Minibinder variants against an alphaproteobacterial toluene tolerance protein

The starting design was a helical minibinder of 69 residues. It laid its second helix across a largely hydrophobic surface formed by the target's helices and strands, with its third helix running beside a target strand. The structures and outcomes described here all came from computational prediction, and none was measured in a laboratory.

Target sequence: MQKIISDTYDVERMLFLIIGESWKVSEDKPRANLKKVFEEYIANNYIRRFSSIKKLEFDKLNIKKVSNNYLMAKTKLIINSNDEVALSYLLNQTNKNWKIFDVLIDGSISEIATKKSEFKSFTKENDLRPLLEALKKKNSMLLKN

Starting binder sequence: MSEEVEKLEKKFEKLLESLKDPSLAKVIKVILPPFRELFSYLAKNLGIDEEEIWKSLIKNLPEFVKENN

The two are predicted to dock like this:
């Protein structure tokens, strides 16, 4: 799944939005290492998020063109007959390729904003290692069970 | 994995190619692949009915295809 995430998500844009200046000032090798571990984290969260469901159905898919290079794709998941989760995918087009850079849960809860808050304590200026190690630990926990 | 799931998946892909707006098909082809990997996992490990997932996708896609005249 990590390779699928790499092809479909704009992870570099996501990391810039999450940790800002720390991403911009870092060297290429630390950036590449963090990008790969974050792609694995996204992949593992797909499995974890649905790990206890009994039923999954998709409702209508609605696509709204926000601009020539920006789309919102809305869908609703119906989980366990009665529970509904609205998902809005934000996609940007660069170099003629559409990629996902954010997901809004229930129309308002941005994954970027949530991760920005969650990762703040691991975000050091000019040092990606605290966040890298935190994500490696989270991935290890997700894979074991 | 089952022949029925493969048949439904192929039907969905044909419907996707029938969409009037090629950009719509491209967006679905970006969003769907992580879920395709997930469907096999859910069926294998949680006993979720993968056929019903694909049937729900097919049922809700025709709203975009109904105007393909």
């Amino acid at each position: 799944m990590q390779k699928i995430i790499s092809d479909t998500y704009d992870v570099e844009r996501m990391l810039f939005l999450i940790i800002g200046e720390s991403w911009k000032v870092s060297e290429d090798k630390p950036r590449a290492n963090l990008k790969k571990v974050f792609e694995e984290y996204i992949a593992n969260n797909y499995i974890r998020r649905f790990s206890s469901i009994k039923k999954l159905e998709f409702d209508k898919l609605n696509i709204k063109k926000v601009s020539n290079n920006y789309l919102m794709a809305k869908t609703k998941l119906i989980i366990n007959s009665n529970d509904e989760v609205a998902l809005s995918y934000l996609l940007n087009q660069t170099n003629k390729n559409w990629k996902i850079f954010d997901v809004l849960i229930d129309g308002s809860i941005s994954e970027i904003a949530t991760k920005k808050s969650e990762f703040k304590s691991f975000t050091k200026e000019n040092d990606l290692r605290p966040l890298l190690e935190a994500l490696k630990k989270k991935n290890s926990m997700l894979l074991k069970n | 994995m089952s022949e029925e799931v493969e048949k439904l998946e192929k039907k969905f892909e044909k419907l996707l190619e029938s969409l009037k707006d090629p950009s719509l098909a491209k967006v679905i082809k970006v969003i769907l692949p992580p879920f395709r990997e997930l469907f096999s996992y859910l069926a294998k490990n949680l006993g979720i009915d993968e056929e019903e997932i694909w049937k729900s996708l097919i049922k809700n896609l025709p709203e975009f295809v109904k105007e393909n005249n």

Along the binder's second helix, V27 and V30 met target L91, P34 rested against target I4, I5 and Y46, and F35 sat among several target aromatic rings. In the third helix, S56 and N60 made hydrogen bonds to the backbone of target F58. Each variant was built on the best design so far and compared with it.

The first variant combined S56D and F64Y. S56 had touched target E57 besides bonding to the F58 backbone, while F64 only grazed target L61. The variant was predicted to lower affinity. No reliable binding arrangement emerged. An aspartate beside target E57 may have been repelled, but the two replacements were not tested separately.

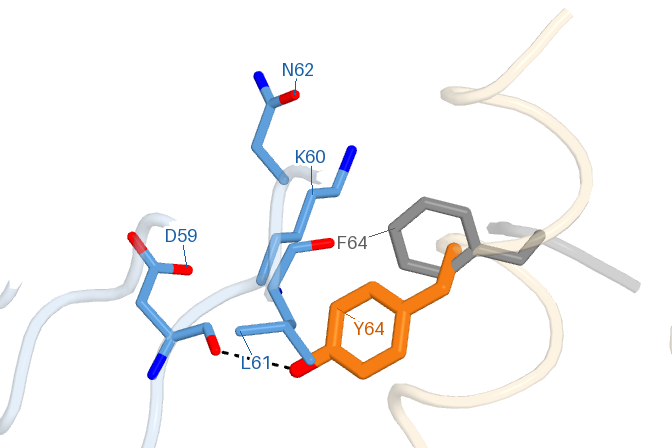
F64Y near target D59, K60, L61 and N62, with the old side chain in gray, the new one in orange and target residues in blue. The close-ups each come from a single predicted structure, whose polar contacts are dashed; only those that persist from model to model count as bonds in the text.

E13D, I53S and F64V came next. E13 had no lasting target contact, I53 lay against target L56 and F58, and F64 was at the fringe. Together they undermined the modelled interaction, and the binder could not be placed with confidence. All three new residues favor helices less than the old ones, which may have contributed.

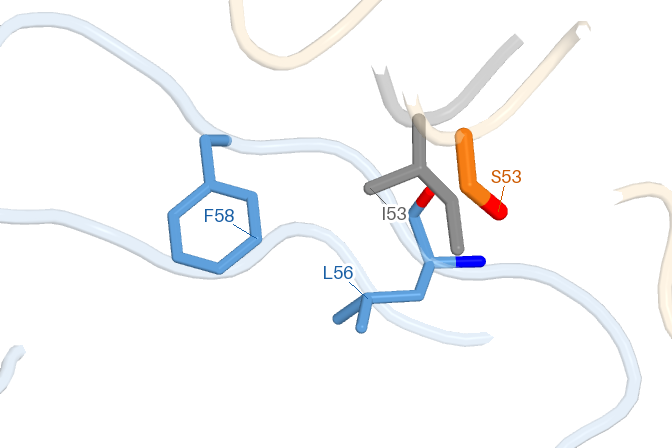
I53S beside target L56 and F58, with the variant laid onto the earlier design's pose.

F35M replaced the ring that sat among target Y46, F50, F58 and Y89. With methionine there, the binder was expected to underperform the starting design. Its position on the target became uncertain. As this was the only change, it suggested that a flexible hydrophobic chain could not substitute for a broad, rigid ring in this pocket.

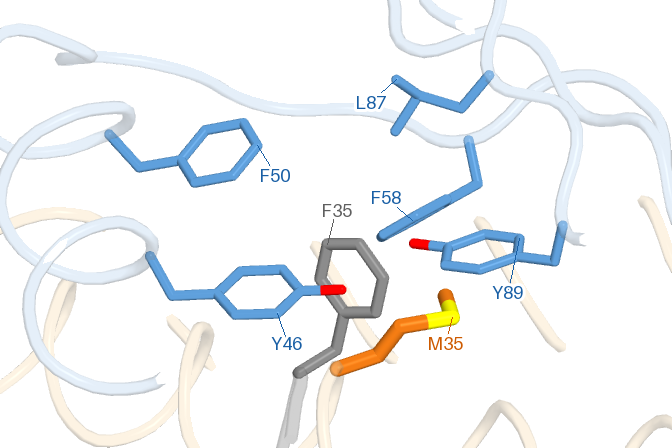
F35M among target Y46, F50, F58, L87 and Y89.

Another variant joined F35A, L38S and F64D, altering the same ring, a leucine resting on target F50, and the peripheral phenylalanine. The predicted binding outlook was negative, with no dependable docked structure. Shrinking F35 and L38 together probably left the target's aromatic cluster poorly covered, although F64D may also have mattered.

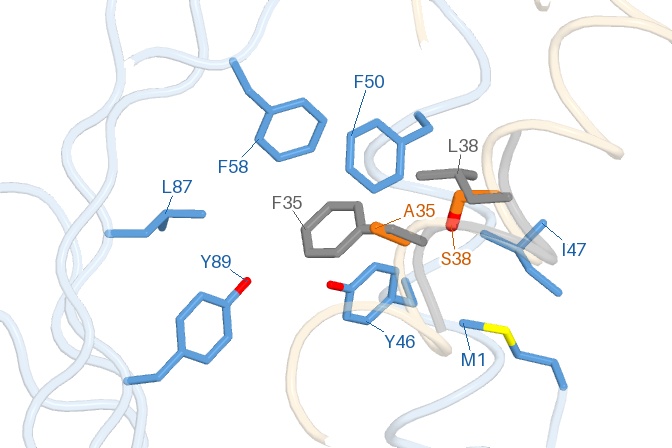
F35A and L38S near target Y46, I47, F50, F58 and Y89.

L24M, V30L and S56V were tried together. L24 had touched target I63, V30 had nestled among target T8, L91, W98 and I100, and S56 bonded to the target strand. The set was computed to reduce affinity and gave no trustworthy placement. Leucine may have crowded the site at position 30, and valine lacks serine's hydroxyl, but neither effect was isolated.

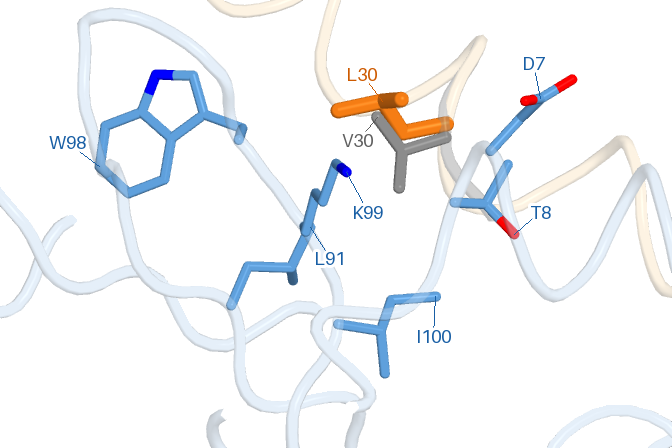
V30L near target T8, L91, W98 and I100.

I31M and P34G changed the residue against target Y89 and the proline against target I4, I5 and Y46. The pair weakened the predicted interaction, leaving the binding mode unresolved. Both replacements add flexibility and glycine removes the proline's contact surface, so a looser fit was a plausible cause.

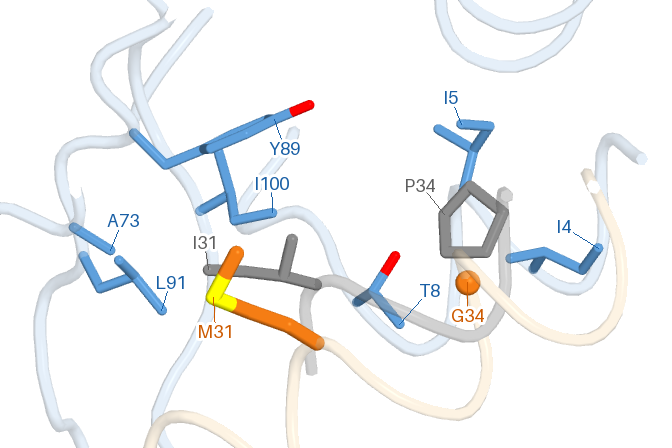
P34G and I31M near target I4, I5, T8, Y89 and L91.

N60V replaced the asparagine that bonded to the backbone of target F58 and touched D59. With valine included, the binder was predicted to outbind the starting design by a wide margin. V60 lay against target F58, D59, K60 and L61. Elsewhere, binder D21 formed a salt bridge with target K65 and V27 reached target L71 and W98, while F35 lost target F50. Nonpolar contact along this strand was apparently worth more than the hydrogen bond. This became the best design so far.

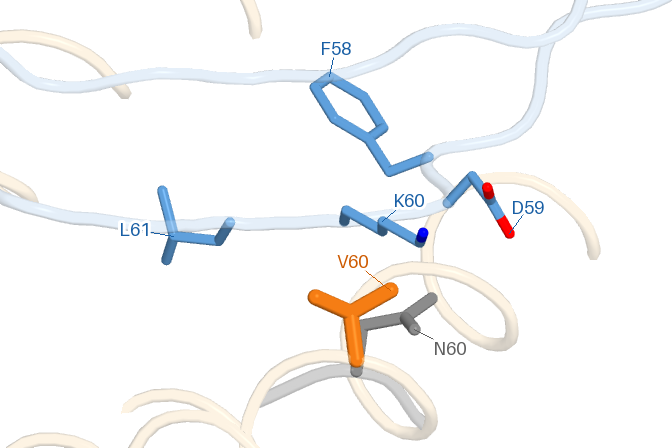
N60V beside target F58, D59, K60 and L61.

F39L and I53V shortened two side chains that both touched target L56 and F58. The computed outlook for binding was unfavorable. V53 kept both partners, but L39 merely brushed L56, and the salt bridge from binder D21 disappeared. Trimming both at once may have left this patch underfilled.

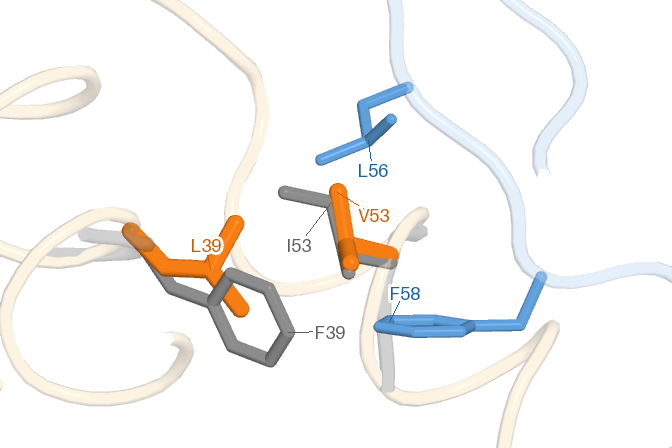
I53V and F39L beside target L56 and F58.

K26E reversed the charge of a residue that had only skimmed target W98. It was predicted to preserve affinity. E26 lay more fully against W98, and binder I31 gained target I100. Charge seemed to matter little at this edge, and the replacement was not kept.

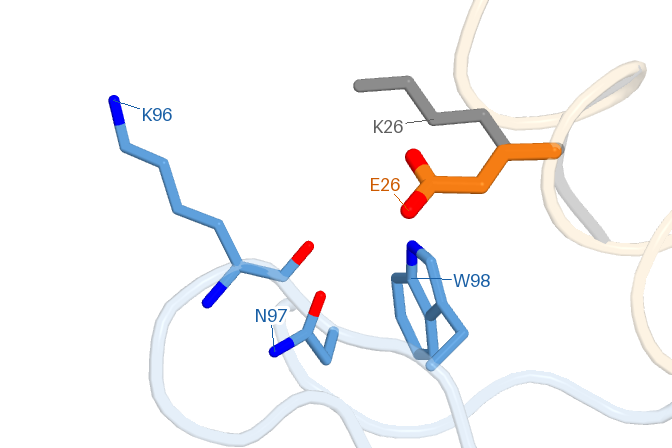
K26E near target K96, N97 and W98.

L57F enlarged a leucine resting on target F58. The change undermined the modelled interaction. F57 still touched F58 and binder I31 gained target A73 and I100, but binder V60 lost F58, binder E37 lost target I4, and the D21 salt bridge broke. The bulkier ring may have nudged its neighbors out of place.

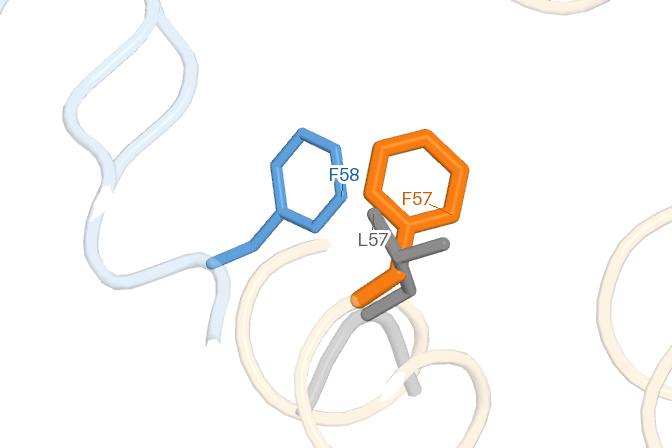
L57F beside target F58.

E4K and I48L altered a first-helix residue with no steady target contact and a loop residue against target I53 and K54. The binder was expected to track the best design so far closely. K4 stayed clear of the interface and L48 added target K55, while binder V60 lost target K60 and L61. The loop appeared to accept either hydrophobic shape, and the pair was not retained.

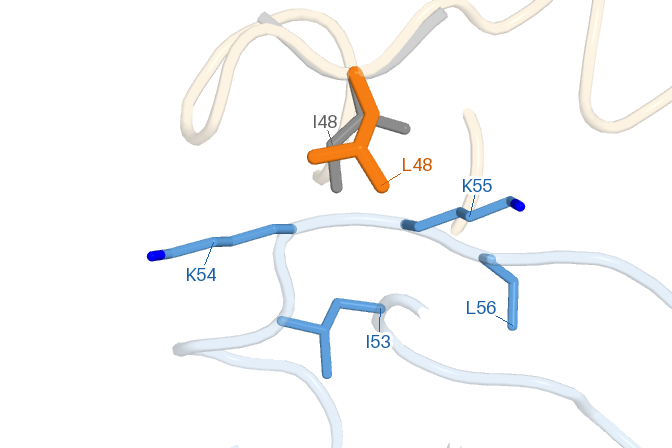
I48L near target I53, K54, K55 and L56.

S23E lengthened a serine that had made only slight contact with target K65. The predicted binding outlook was neutral. E23 formed hydrogen bonds with target Q93 and W98, and binder I31 gained target I100. Bonds at an exposed rim may do little more than replace bonds to water. The variant was set aside.

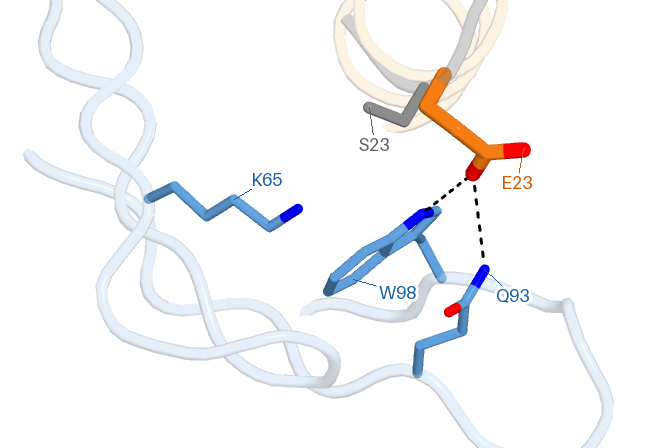
S23E near target K65, Q93 and W98.

I28F and L46M replaced an isoleucine against target L61 and I63 and a leucine against target S51. The variant was computed to lower affinity. Both new residues kept those partners, and binder I31 gained target A73 and I100 while V60 lost target K60. The contacts did not explain the decline.

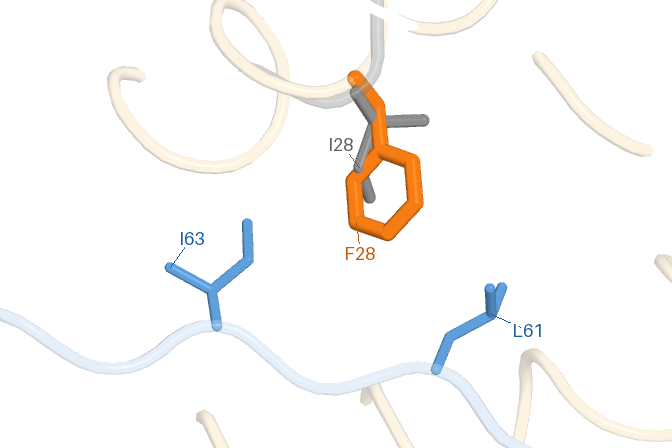
I28F beside target L61 and I63.

D21Y, P34K and F39T changed the salt-bridge partner of target K65, the proline against target I4, I5 and Y46, and the ring over target L56 and F58. Together they severely undermined the predicted interaction, and no credible complex was obtained. Forcing lysine into a hydrophobic site was a likely contributor, though the lost charge pair and ring could have shared the blame.

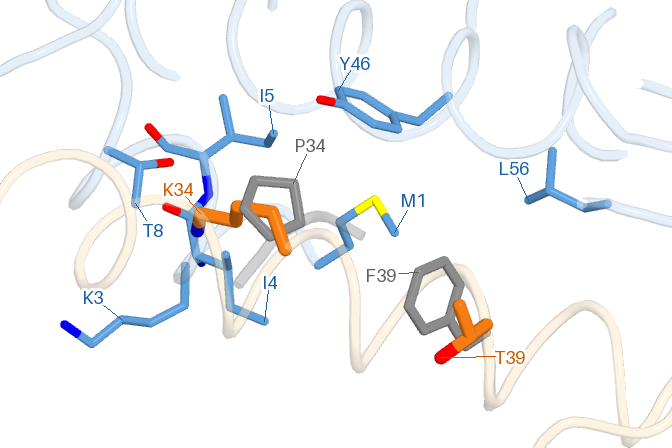
P34K and F39T near target I4, I5, T8, Y46 and L56, with the variant laid onto the earlier design's pose.

V27R put arginine in place of the valine surrounded by target I63, L71, L91 and W98. With it, the binder was expected to fall far short of the best design so far. The binder shifted, and R27 bonded to the backbone of target I63 while touching I63, K65 and L71. Binder I31 and P34 found new partners, but L24 lost target I63, I28 lost target L61, and the D21 salt bridge was gone. The hydrophobic hollow evidently could not house a long, charged side chain.

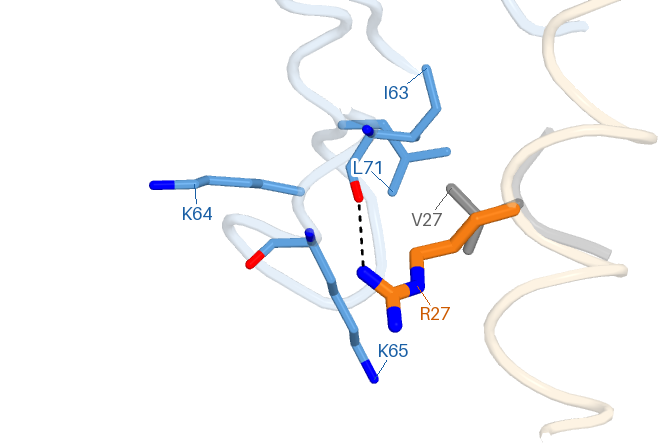
V27R near target I63, K64, K65 and L71, with the old binder laid onto the new pose.

P33A was paired with F39L. P33 had touched target T8, and F39 had covered target L56 and F58. The predicted binding outlook was positive. A33 only grazed target I4 and T8, and L39 had no persistent contact. However, binder I31 gained target A73, L32 gained target F58 and F35 regained target F50. Contacts from binder V30, F35 and V60 to target W98, Y89 and F58, respectively, were lost. Removing one of two consecutive prolines may have let the helix settle differently. F39L had fared worse alongside I53V, so context seemed important, and neither replacement could be credited alone. Both were carried forward.

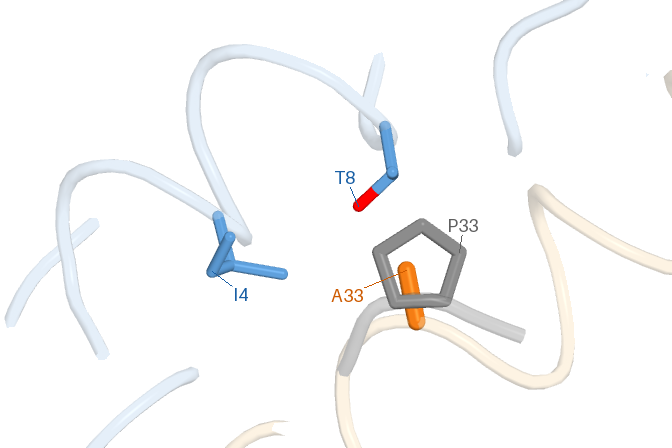
P33A beside target I4 and T8.

F35W, I48L and I53S followed. F35 now touched target Y46, F50, F58 and L77, I48 lay against target I53 and K54, and binder I53 met target L56 and F58. The variant was predicted to enhance affinity. W35 kept the old ring's partners, added target L56 and L87, and made a hydrogen bond to target Y89. L48 held the same contacts, S53 bonded to the backbone of target L56, and binder L39 now touched that leucine.

Tryptophan plausibly filled the pocket more completely, though its effect was not isolated. I53S had also appeared in an earlier, weaker variant, so its value may have depended on its neighbors. All three replacements entered the best design so far.

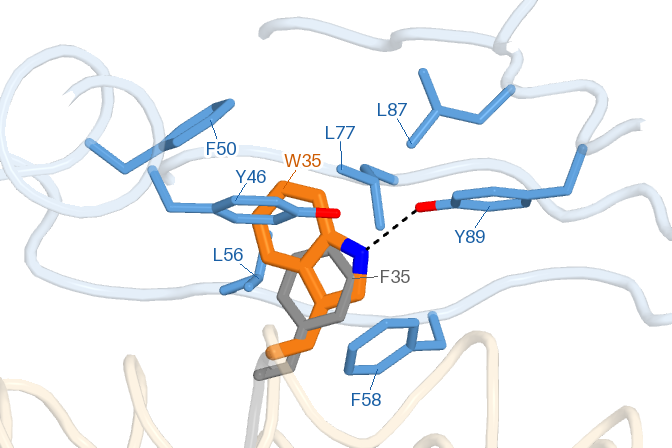
F35W among target Y46, F50, L56, F58, L77, L87 and Y89.

L32Y and L48T changed a leucine against target F58 and the loop leucine against target I53 and K54. The modelled interaction was essentially undisturbed. Y32 kept F58, reached target L61 and bonded to target T75. T48 only brushed its partners, and the backbone hydrogen bond between binder D49 and target K54 was lost. Gains and losses may have cancelled, and the pair was not adopted.

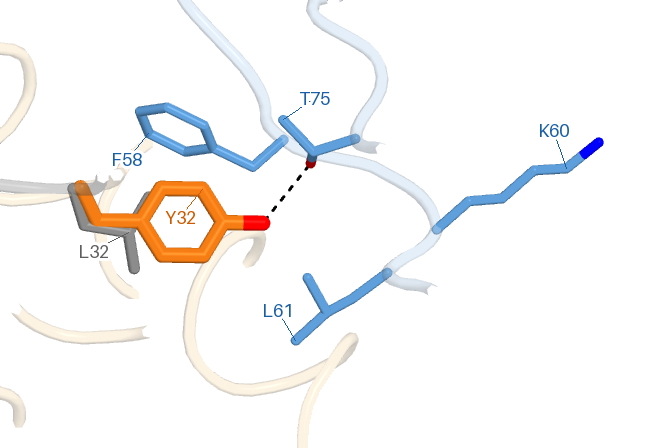
L32Y near target F58, K60, L61 and T75.

S53T and L57I altered the serine bonded to the backbone of target L56 and the leucine on target F58. The binder was expected to stay level with the best design so far. T53 kept the bond and added contact with L56 and F58, and I57 still met F58. Binder W35 lost target L87, and the D49 backbone bond disappeared. These conservative replacements seemed to preserve the essential chemistry, and they were not kept.

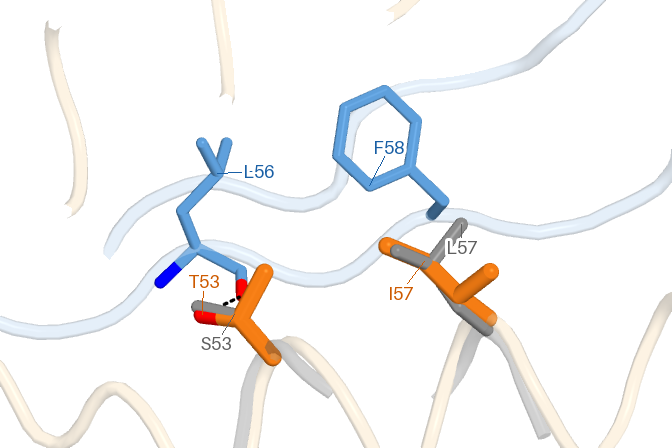
S53T and L57I beside target L56 and F58.

The best design overall carried P33A, F35W, F39L, I48L, I53S and N60V. It was predicted to bind far better than the starting design, with a confidently modelled interface.

Final binder sequence: MSEEVEKLEKKFEKLLESLKDPSLAKVIKVILAPWRELLSYLAKNLGLDEEESWKSLIKVLPEFVKENN

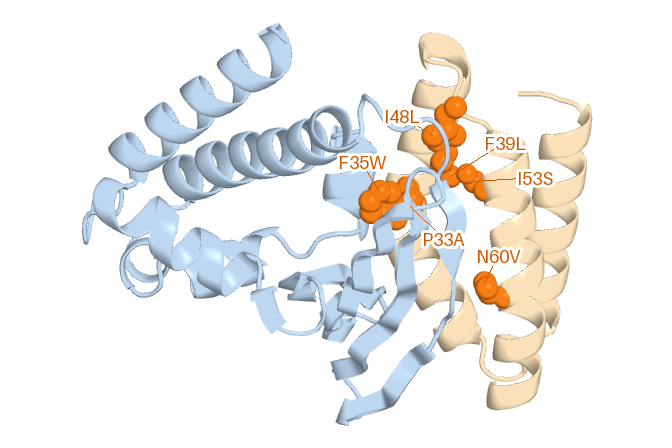
The whole final complex, with the target in pale blue, the binder in pale orange and side chains that differ from the start as orange spheres.

The predictions favored a continuous hydrophobic face on the binder's second helix. At its center, position 35 suited a large aromatic residue among target Y46, F50, F58 and L77, with tryptophan also bonding to target Y89. Position 27 suited a compact nonpolar residue against target I63, L71, L91 and W98. Binder V30, I31, P34 and L38 completed this face. Every variant that changed them fared worse, though always with other replacements present.

Along the target strand, the clearest predicted gain came from valine at binder position 60. The modelled fit also favored leucine or isoleucine at 57, and the best design used serines at 53 and 56 to bond to the target backbone, with threonine tolerated at 53.

The predictions argued against arginine at binder position 27, methionine at 35 and phenylalanine at 57, and less directly against shrinking or charging the rest of the hydrophobic face. Glutamate at rim positions 23 or 26 added contacts without improving predicted binding, so the target appeared to reward a close nonpolar fit more than extra polar contacts at its edges.